# Fitting a minibinder to the helices of SarZ

The surface of SarZ that this binder covers is mostly helical. At one end, a tryptophan and its neighbours form a greasy patch. The middle mixes methionines with polar and charged side chains, and the far end carries a cluster of lysines. SarZ is an HTH-type transcriptional regulator, here from Eubacteriales, and the binder is a 94-residue miniprotein that lays its long third helix across this surface.

The target sequence: MEIVEFKNTTWDILRSISENMDKLFRPVGEHYGLTMMQVRILLEIGNRTRTVGSLGKSISVAGGNISAMCKKLEKEGFVMRSRDSADERIVNVTLSEKGKKTIKMIEKDLQRLYAESLAQVDQEDLRNMIIGLEKFNQMVQKMLSTRS

The starting binder: RRRRLSPYVERLYRLVHRQLRRNFPDLARYIRDAYERAVDDDDDDDDDDDDEDAQVDLIDDLLDAYQQSRGLMMFFGVLDVELDDEIQRLLRSR

In silico complex, binder last:
């Protein structure tokens, strides 16, 4: 197989996988009234107290956008925001009880979706998928180590 | 009948959709549909909070689409670099 053919074929496959996974998982969050980004924010908070700034860095979202997202999530009852007692320029964010419950329900829905999907795939195909993915990842890791 | 979105949101949509339409047609269709929902005033409520909420959801969808696709397009050399530079500058201005 020529290098150009390999590159084009892997591009087509990975692009298609990305779009199919988006179509598969996005409805899960939408069932609870959440965008994919909002689900990521809730997961990133977890059972911790985070700052709006630290959340923005973790998910690579600039200050104005992350602040608006957290404000909307508070309005809808998923999070609680408060100014830090030591420095009121800092806004602390935690999950509400509704937010915690919603994350648990999303996780259960994802587990069910995953189990249903795997029931349709034979064991030979599963093994071949793992082998191929492992080899592709090893190639990319080798590229990274050559650069550093 | 159509809700007016901020110039920031309008420009972000245009740039992200243009970057994705050839390489991620399903994702481009999704964000176009999200844009149409955001501008569609099917609620007679003039509450400014509803307008802000619609723009936040659209921004969420645009950022998610941009973030999930950008690295892959870059790795395989199909990213339009001039569009990406414009998107990056726009995001930093917010």
């Amino acid at each position: 197989m020529e290098i150009v053919e390999f590159k084009n074929t892997t591009w087509d496959i990975l692009r298609s996988i990305s779009e199919n996974m988006d179509k598969l998982f996005r409805p899960v969050g939408e069932h609870y009234g959440l965008t994919m980004m909002q689900v990521r924010i809730l997961l990133e908070i977890g059972n911790r107290t985070r700052t709006v700034g630290s959340l923005g860095k973790s998910i690579s979202v600039a200050g104005g956008n992350i602040s608006a997202m957290c404000k909307k999530l508070e309005k809808e009852g998923f999070v609680m925001r408060s100014r830090d007692s030591a420095d009121e320029r800092i806004v602390n964010v935690t999950l509400s009880e509704k937010g915690k419950k919603t994350i648990k329900m999303i996780e259960k829905d994802l587990q069910r979706l995953y189990a249903e999907s795997l029931a349709q795939v034979d064991q030979e195909d599963l093994r071949n998928m793992i082998i191929g993915l492992e080899k592709f990842n090893q190639m990319v890791q080798k590229m990274l180590s050559t650069r550093s | 009948r159509r809700r007016r979105l901020s110039p920031y949101v309008e420009r972000l949509y245009r740039l992200v959709h243009r970057q994705l339409r050839r390489n991620f047609p399903d994702l481009a269709r999704y964000i176009r549909d999200a844009y149409e929902r955001a501008v569609d005033d099917d609620d007679d409520d003039d509450d400014d909070d509803d307008d802000e909420d619609a723009q936040v959801d659209l921004i969420d969808d645009l950022l998610d689409a941009y973030q999930q696709s950008r690295g892959l397009m870059m790795f395989f050399g199909v990213l339009d670099v001039e569009l990406d530079d414009e998107i990056q500058r726009l995001l930093r201005s917010r």

All structures and changes in binding described here are computed, and none has been checked by experiment. Each variant is built on, and compared with, the best design so far, which we call the baseline. Substitutions always refer to the binder.

## The edges of the interface

The Glu52Ser/Asp53Ser variant, modelled in complex with the target, is seemingly no different as a binder, so the baseline stays. Both positions lie in helix 3. Glu52 only grazes the target's Lys71, while Asp53 rests against target Lys72 and forms a salt bridge with Lys75, but also sits near the like-charged Glu76. The serines make little contact, and binder Asp49 loses its own bridge to Lys75. These bridges may be worth little, or relief from the repulsion may offset their loss.

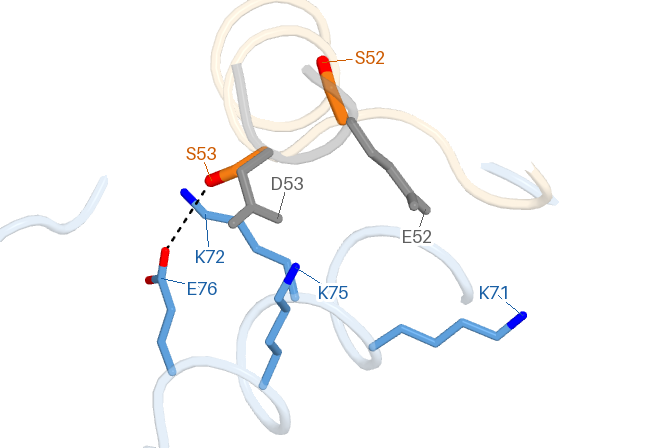
Glu52Ser/Asp53Ser beside target Lys71, Lys72, Lys75 and Glu76, with old side chains in gray, new ones in orange and target residues in blue. Throughout, dashed lines are the polar contacts of just the one model drawn; only those that persist from model to model count as bonds in the text.

The predicted verdict on Asp26Pro is greatly reduced binding, and it is discarded. In helix 2, Asp26 forms a salt bridge with target Lys23 and a backbone hydrogen bond to target Glu19. Proline still touches Glu19 but loses both interactions. Its neighbour Leu27 also loses a backbone bond to Glu19, although binder Asn23 gains one to target Arg15. Proline has no amide hydrogen to donate, so a likely explanation is that it disrupts the backbone's hold on Glu19.

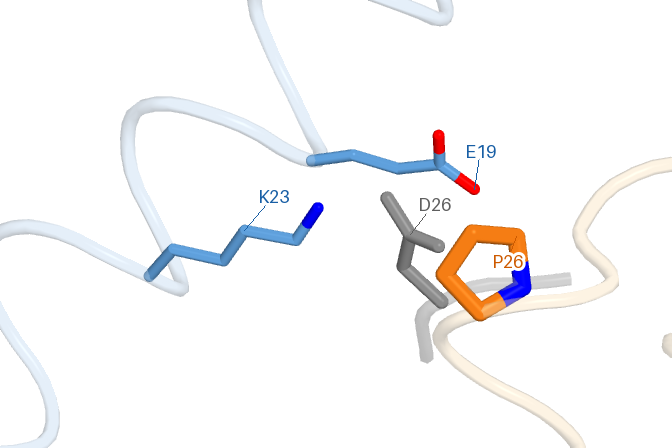
Asp26Pro with target Glu19 and Lys23.

Phe75Trp/Leu91Met seems, in the model, to diminish affinity, and is dropped. At the end of helix 3, tryptophan lies against target Val140 and Met143, just as phenylalanine does. In helix 4, methionine only brushes target Ala62 and Asn65, as leucine does. The contacts do not explain the loss, and either substitution could be responsible.

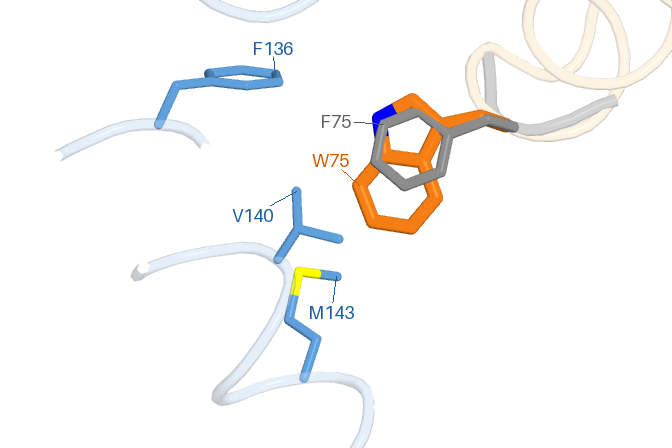
Phe75Trp with target Phe136, Val140 and Met143.

## The patch around target Met36 and Met37

Introducing Asp64Trp into the binder increases its predicted affinity for the target, and this variant becomes the baseline. Asp64, midway along helix 3, forms a salt bridge with target Arg26 but lies close to the negative Asp22. Tryptophan gives up the bridge, settles against target Met36, Met37 and Arg40, and hydrogen-bonds to Asp22. Binder Leu27 now touches Asp22 too, while Gln68 lets go of it.

The indole appears to suit this mixed site. Its broad face can cover flexible methionine side chains, and its NH can donate a hydrogen bond to the carboxylate that would have repelled aspartate.

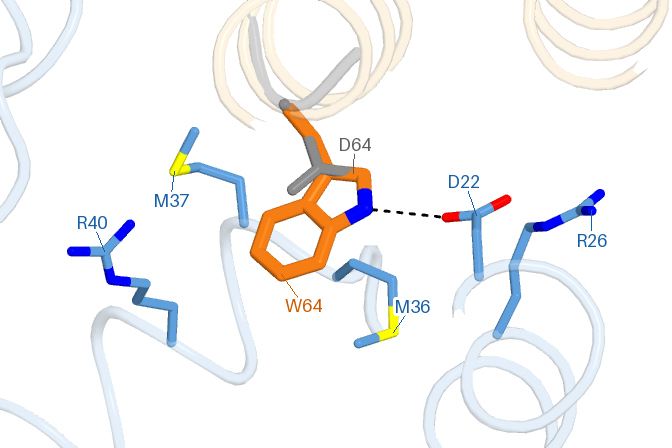
Asp64Trp among target Asp22, Arg26, Met36, Met37 and Arg40.

Of the two, the baseline and the Leu63Asn/Trp64Phe variant, the better predicted binder is the baseline, which we keep. Phenylalanine still covers both target methionines, but it cannot hydrogen-bond to Asp22 and no longer reaches Arg40. Binder Leu27 also slips off Asp22. Next door, Leu63 sits against target Val61 and Asn65, whereas the polar asparagine makes only glancing contacts. Either loss could account for the result.

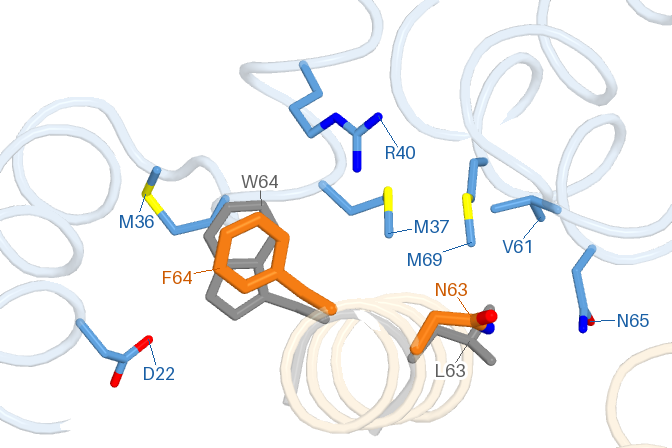
Leu63Asn/Trp64Phe with target Asp22, Met36, Met37, Arg40, Val61, Asn65 and Met69.

With Trp64Thr/Gln68Tyr in place, the binder is expected to hold the target more loosely, so Trp64 and Gln68 stay. Of the tryptophan's partners, the small threonine retains only Met36. One helical turn along, tyrosine preserves Gln68's backbone hydrogen bond to target Ser18 and adds contact with Asp22 and Met36. A ring arriving from position 68 apparently does not replace the indole, though the tyrosine could carry a cost of its own.

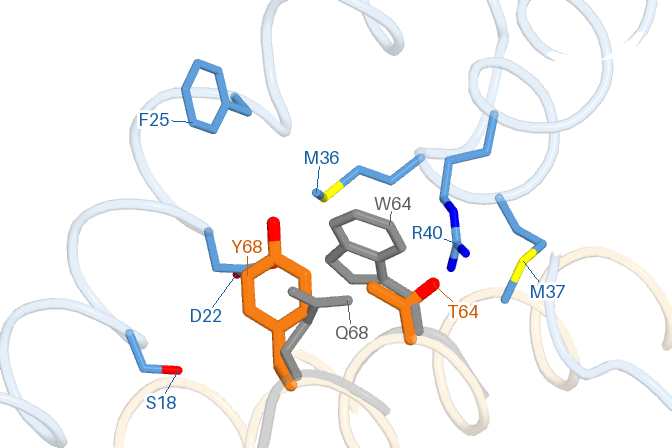
Trp64Thr/Gln68Tyr with target Ser18, Asp22, Phe25, Met36, Met37 and Arg40.

## Along helices 2 and 3

Modelled with the target, the Val56Ile variant is seemingly about as good a binder as the baseline, and valine is retained. Both side chains nestle against target Ala68, Met69 and Lys72 from helix 3. The extra methyl group appears to fit, but finds no new partner.

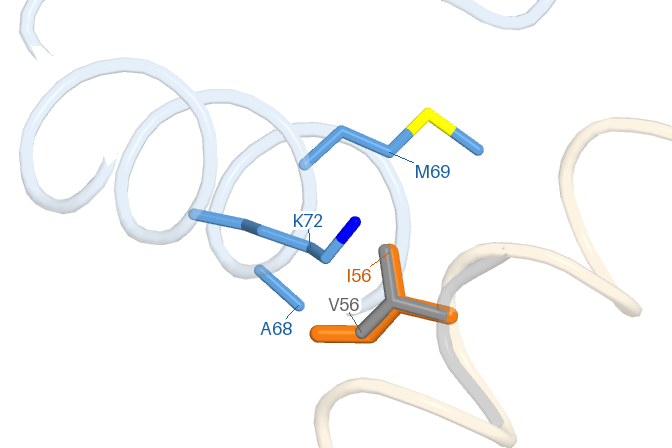
Val56Ile against target Ala68, Met69 and Lys72.

The computed verdict on Asp60Asn/Leu63Tyr is reduced binding, and the pair is set aside. Asp60 hydrogen-bonds to target Thr35 and Gln38 while touching Met37 and Met69. Asparagine keeps all of this except the Gln38 bond, and binder Asp57 loses its contacts with Thr35 and Gln38. Tyrosine at 63 keeps leucine's partners, reaches target Met69, and hydrogen-bonds to Asn65 and the backbone of Ala62.

Further contacts appear elsewhere, including a hydrogen bond from binder Tyr30 to target Arg26, yet the prediction worsens. The bulky tyrosine or the loosened network around Gln38 might be the cause, but this variant cannot separate them.

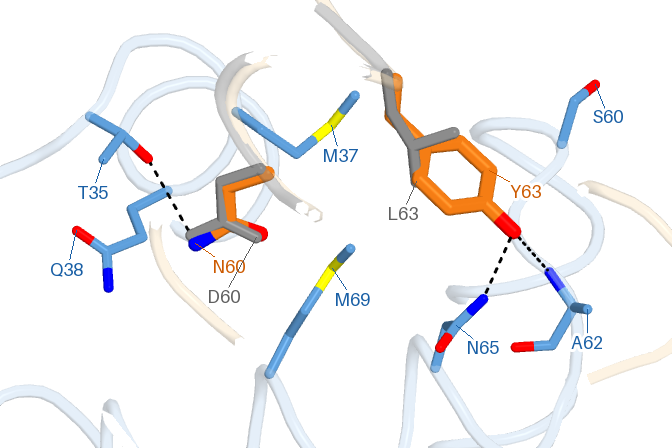
Asp60Asn/Leu63Tyr with target Thr35, Met37, Gln38, Ser60, Ala62, Asn65 and Met69.

Asp26Asn seems to leave predicted affinity intact, and is not carried forward. Asparagine loses the salt bridge to target Lys23, sheds the like-charge pairing with Glu19, and keeps the backbone hydrogen bond to Glu19. Set beside the proline variant, this suggests that the backbone at position 26 matters more than the charge.

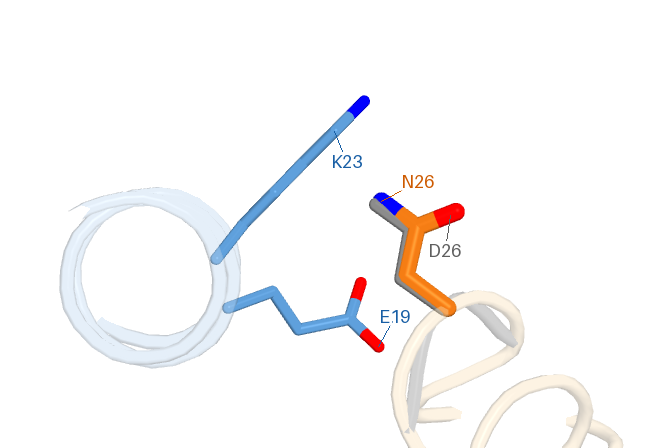
Asp26Asn with target Glu19 and Lys23.

Introducing Gln67Ser/Leu72Ile decreases the binder's computed affinity, so the baseline stands. Gln67 reaches from helix 3 to hydrogen-bond with the backbone of target Ile59 and Ser60, while the shorter serine finds no lasting partner. Isoleucine at 72 touches target Trp11 and Leu14, as leucine does. The lost glutamine bonds are the more visible explanation, although a beta-branched residue at 72 may also sit less comfortably in the helix.

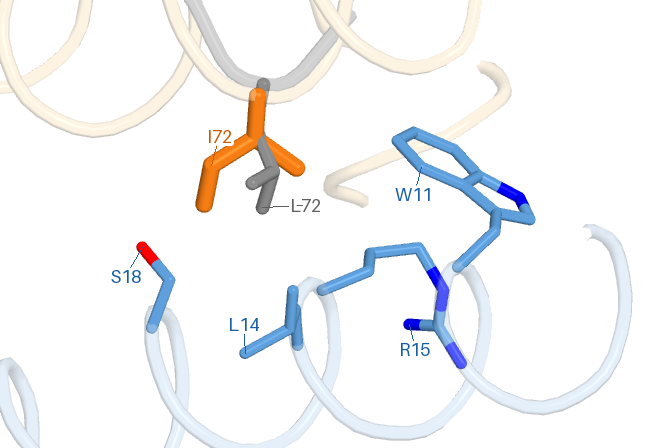
Leu72Ile with target Trp11, Leu14, Arg15 and Ser18.

Between the baseline and the Leu27Phe/Asp60Ser variant, the better predicted binder is the variant, which becomes the new baseline. In helix 2, phenylalanine keeps leucine's backbone bond to target Glu19 and its contact with Asp22, and also spreads over Ser18 and Glu19. Serine at 60 gives up the Gln38 bond but still hydrogen-bonds to target Thr35 and touches Met37 and Met69. Binder Tyr30 gains a hydrogen bond to target Arg26, and binder Ile59 comes to rest against target Asn65.

The wider ring may cover the target helix better, and serine may spare the cost of placing a charge beside methionines. Neither is tested alone, so the credit belongs to the pair. Position 60's bond to Gln38, at least, appears dispensable.

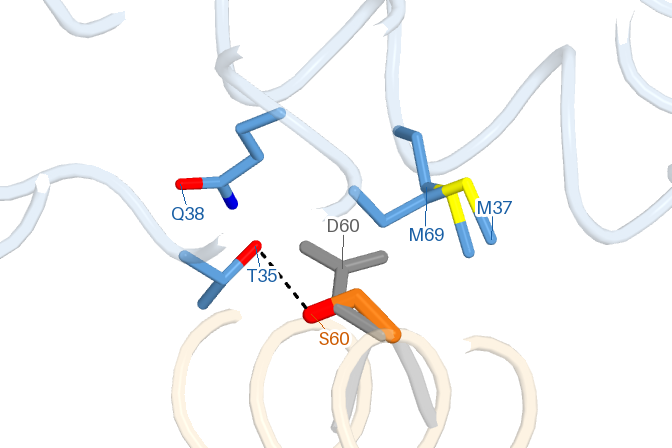
Asp60Ser with target Thr35, Met37, Gln38 and Met69.

## Around target Trp11 and the Asn65 helix

Once Met73Pro/Val78Ala is introduced, the binder is predicted to bind more loosely, and the pair is rejected. Met73, late in helix 3, and Val78, in the following loop, both lean on target Trp11. Their replacements still touch it, but binder Phe76 loses its backbone hydrogen bond to target Lys7. Proline may distort the end of the helix, and alanine offers the indole less surface, so both are plausible causes.

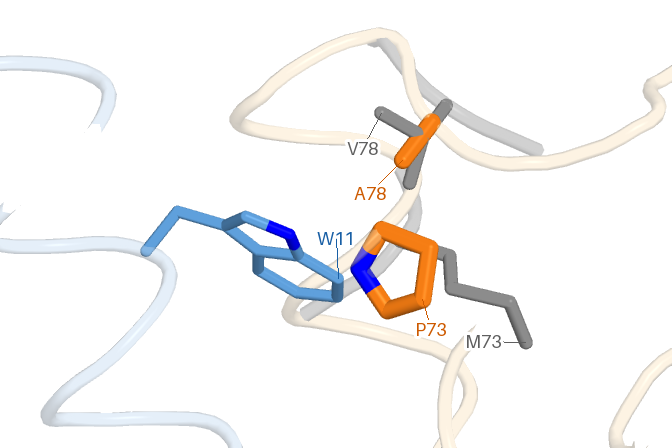
Met73Pro/Val78Ala beside target Trp11.

The Glu52Phe variant, modelled in the complex, seemingly binds no differently and is not kept. Where glutamate only skims target Lys71, phenylalanine lies against both Lys71 and Ala68. Together with the earlier serine variant, this suggests that position 52 is too peripheral to matter much.

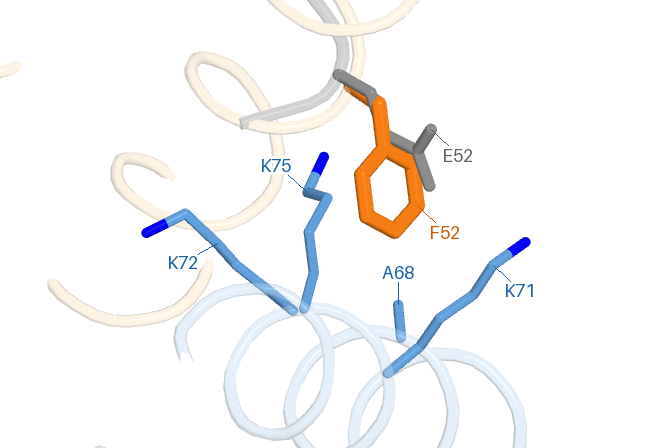
Glu52Phe with target Ala68, Lys71, Lys72 and Lys75.

For Asn23Val, the predicted verdict is essentially unchanged binding, so asparagine remains. Either side chain touches target Trp11 from helix 1, and making this contact more hydrophobic brings no evident benefit.

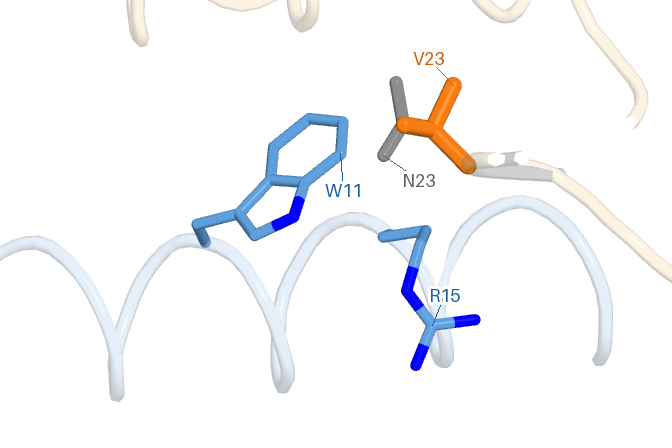
Asn23Val with target Trp11 and Arg15.

Ile59Val seems to leave modelled affinity about where it is, and the baseline is kept. Binder Ile59 rests against target Asn65, while the shorter valine only brushes Asn65 and Met69. That contact probably contributes little.

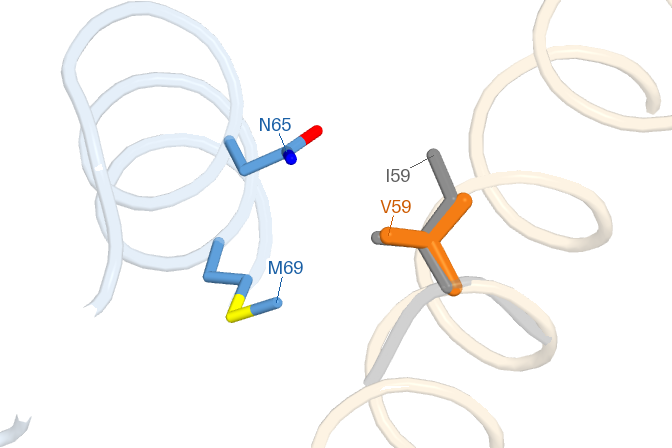
Ile59Val with target Asn65 and Met69.

## What the SarZ surface wants

The best design carries Leu27Phe, Asp60Ser and Asp64Trp. It is predicted to bind better than the starting binder, with a confidently modelled interface.

Its sequence: RRRRLSPYVERLYRLVHRQLRRNFPDFARYIRDAYERAVDDDDDDDDDDDDEDAQVDLISDLLWAYQQSRGLMMFFGVLDVELDDEIQRLLRSR

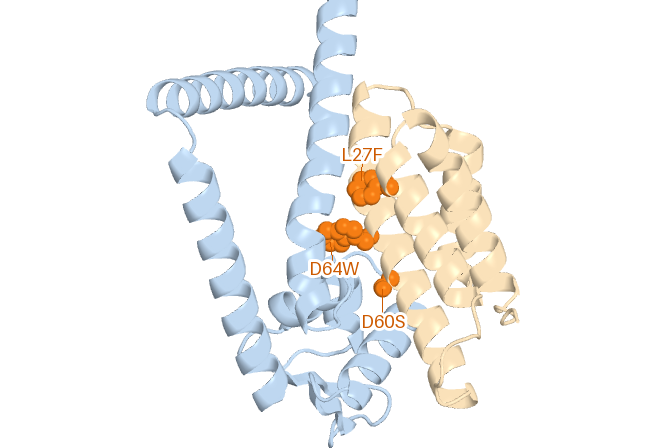
The final complex, with the target in pale blue, the binder in pale orange and the side chains that differ from the start as orange spheres.

The predictions most clearly favor tryptophan at binder position 64, where it covers target Met36 and Met37 and hydrogen-bonds to Asp22. They also favor an aromatic Phe27 along the target's Ser18 to Asp22 stretch, together with a small, neutral Ser60 bonded to Thr35. Binder position 26 can be aspartate or asparagine, both of which preserve the backbone bond to target Glu19.

On the evidence of paired substitutions, the predictions also favor keeping binder Leu63 against target Val61 and the long, polar Gln67 within reach of the target backbone. The same goes for the hydrophobic Leu72, Met73 and Val78 around target Trp11 and Leu14, and for Phe75 beside Met143. Binder Phe76 and Tyr30 make broad contacts, but are never varied.

Binder positions 23, 52, 53, 56 and 59 tolerate the substitutions tried without any clear predicted gain. The things to avoid are proline at 26 above all, an acid at 64 next to target Asp22, and probably proline at 73 or any smaller stand-in for Trp64.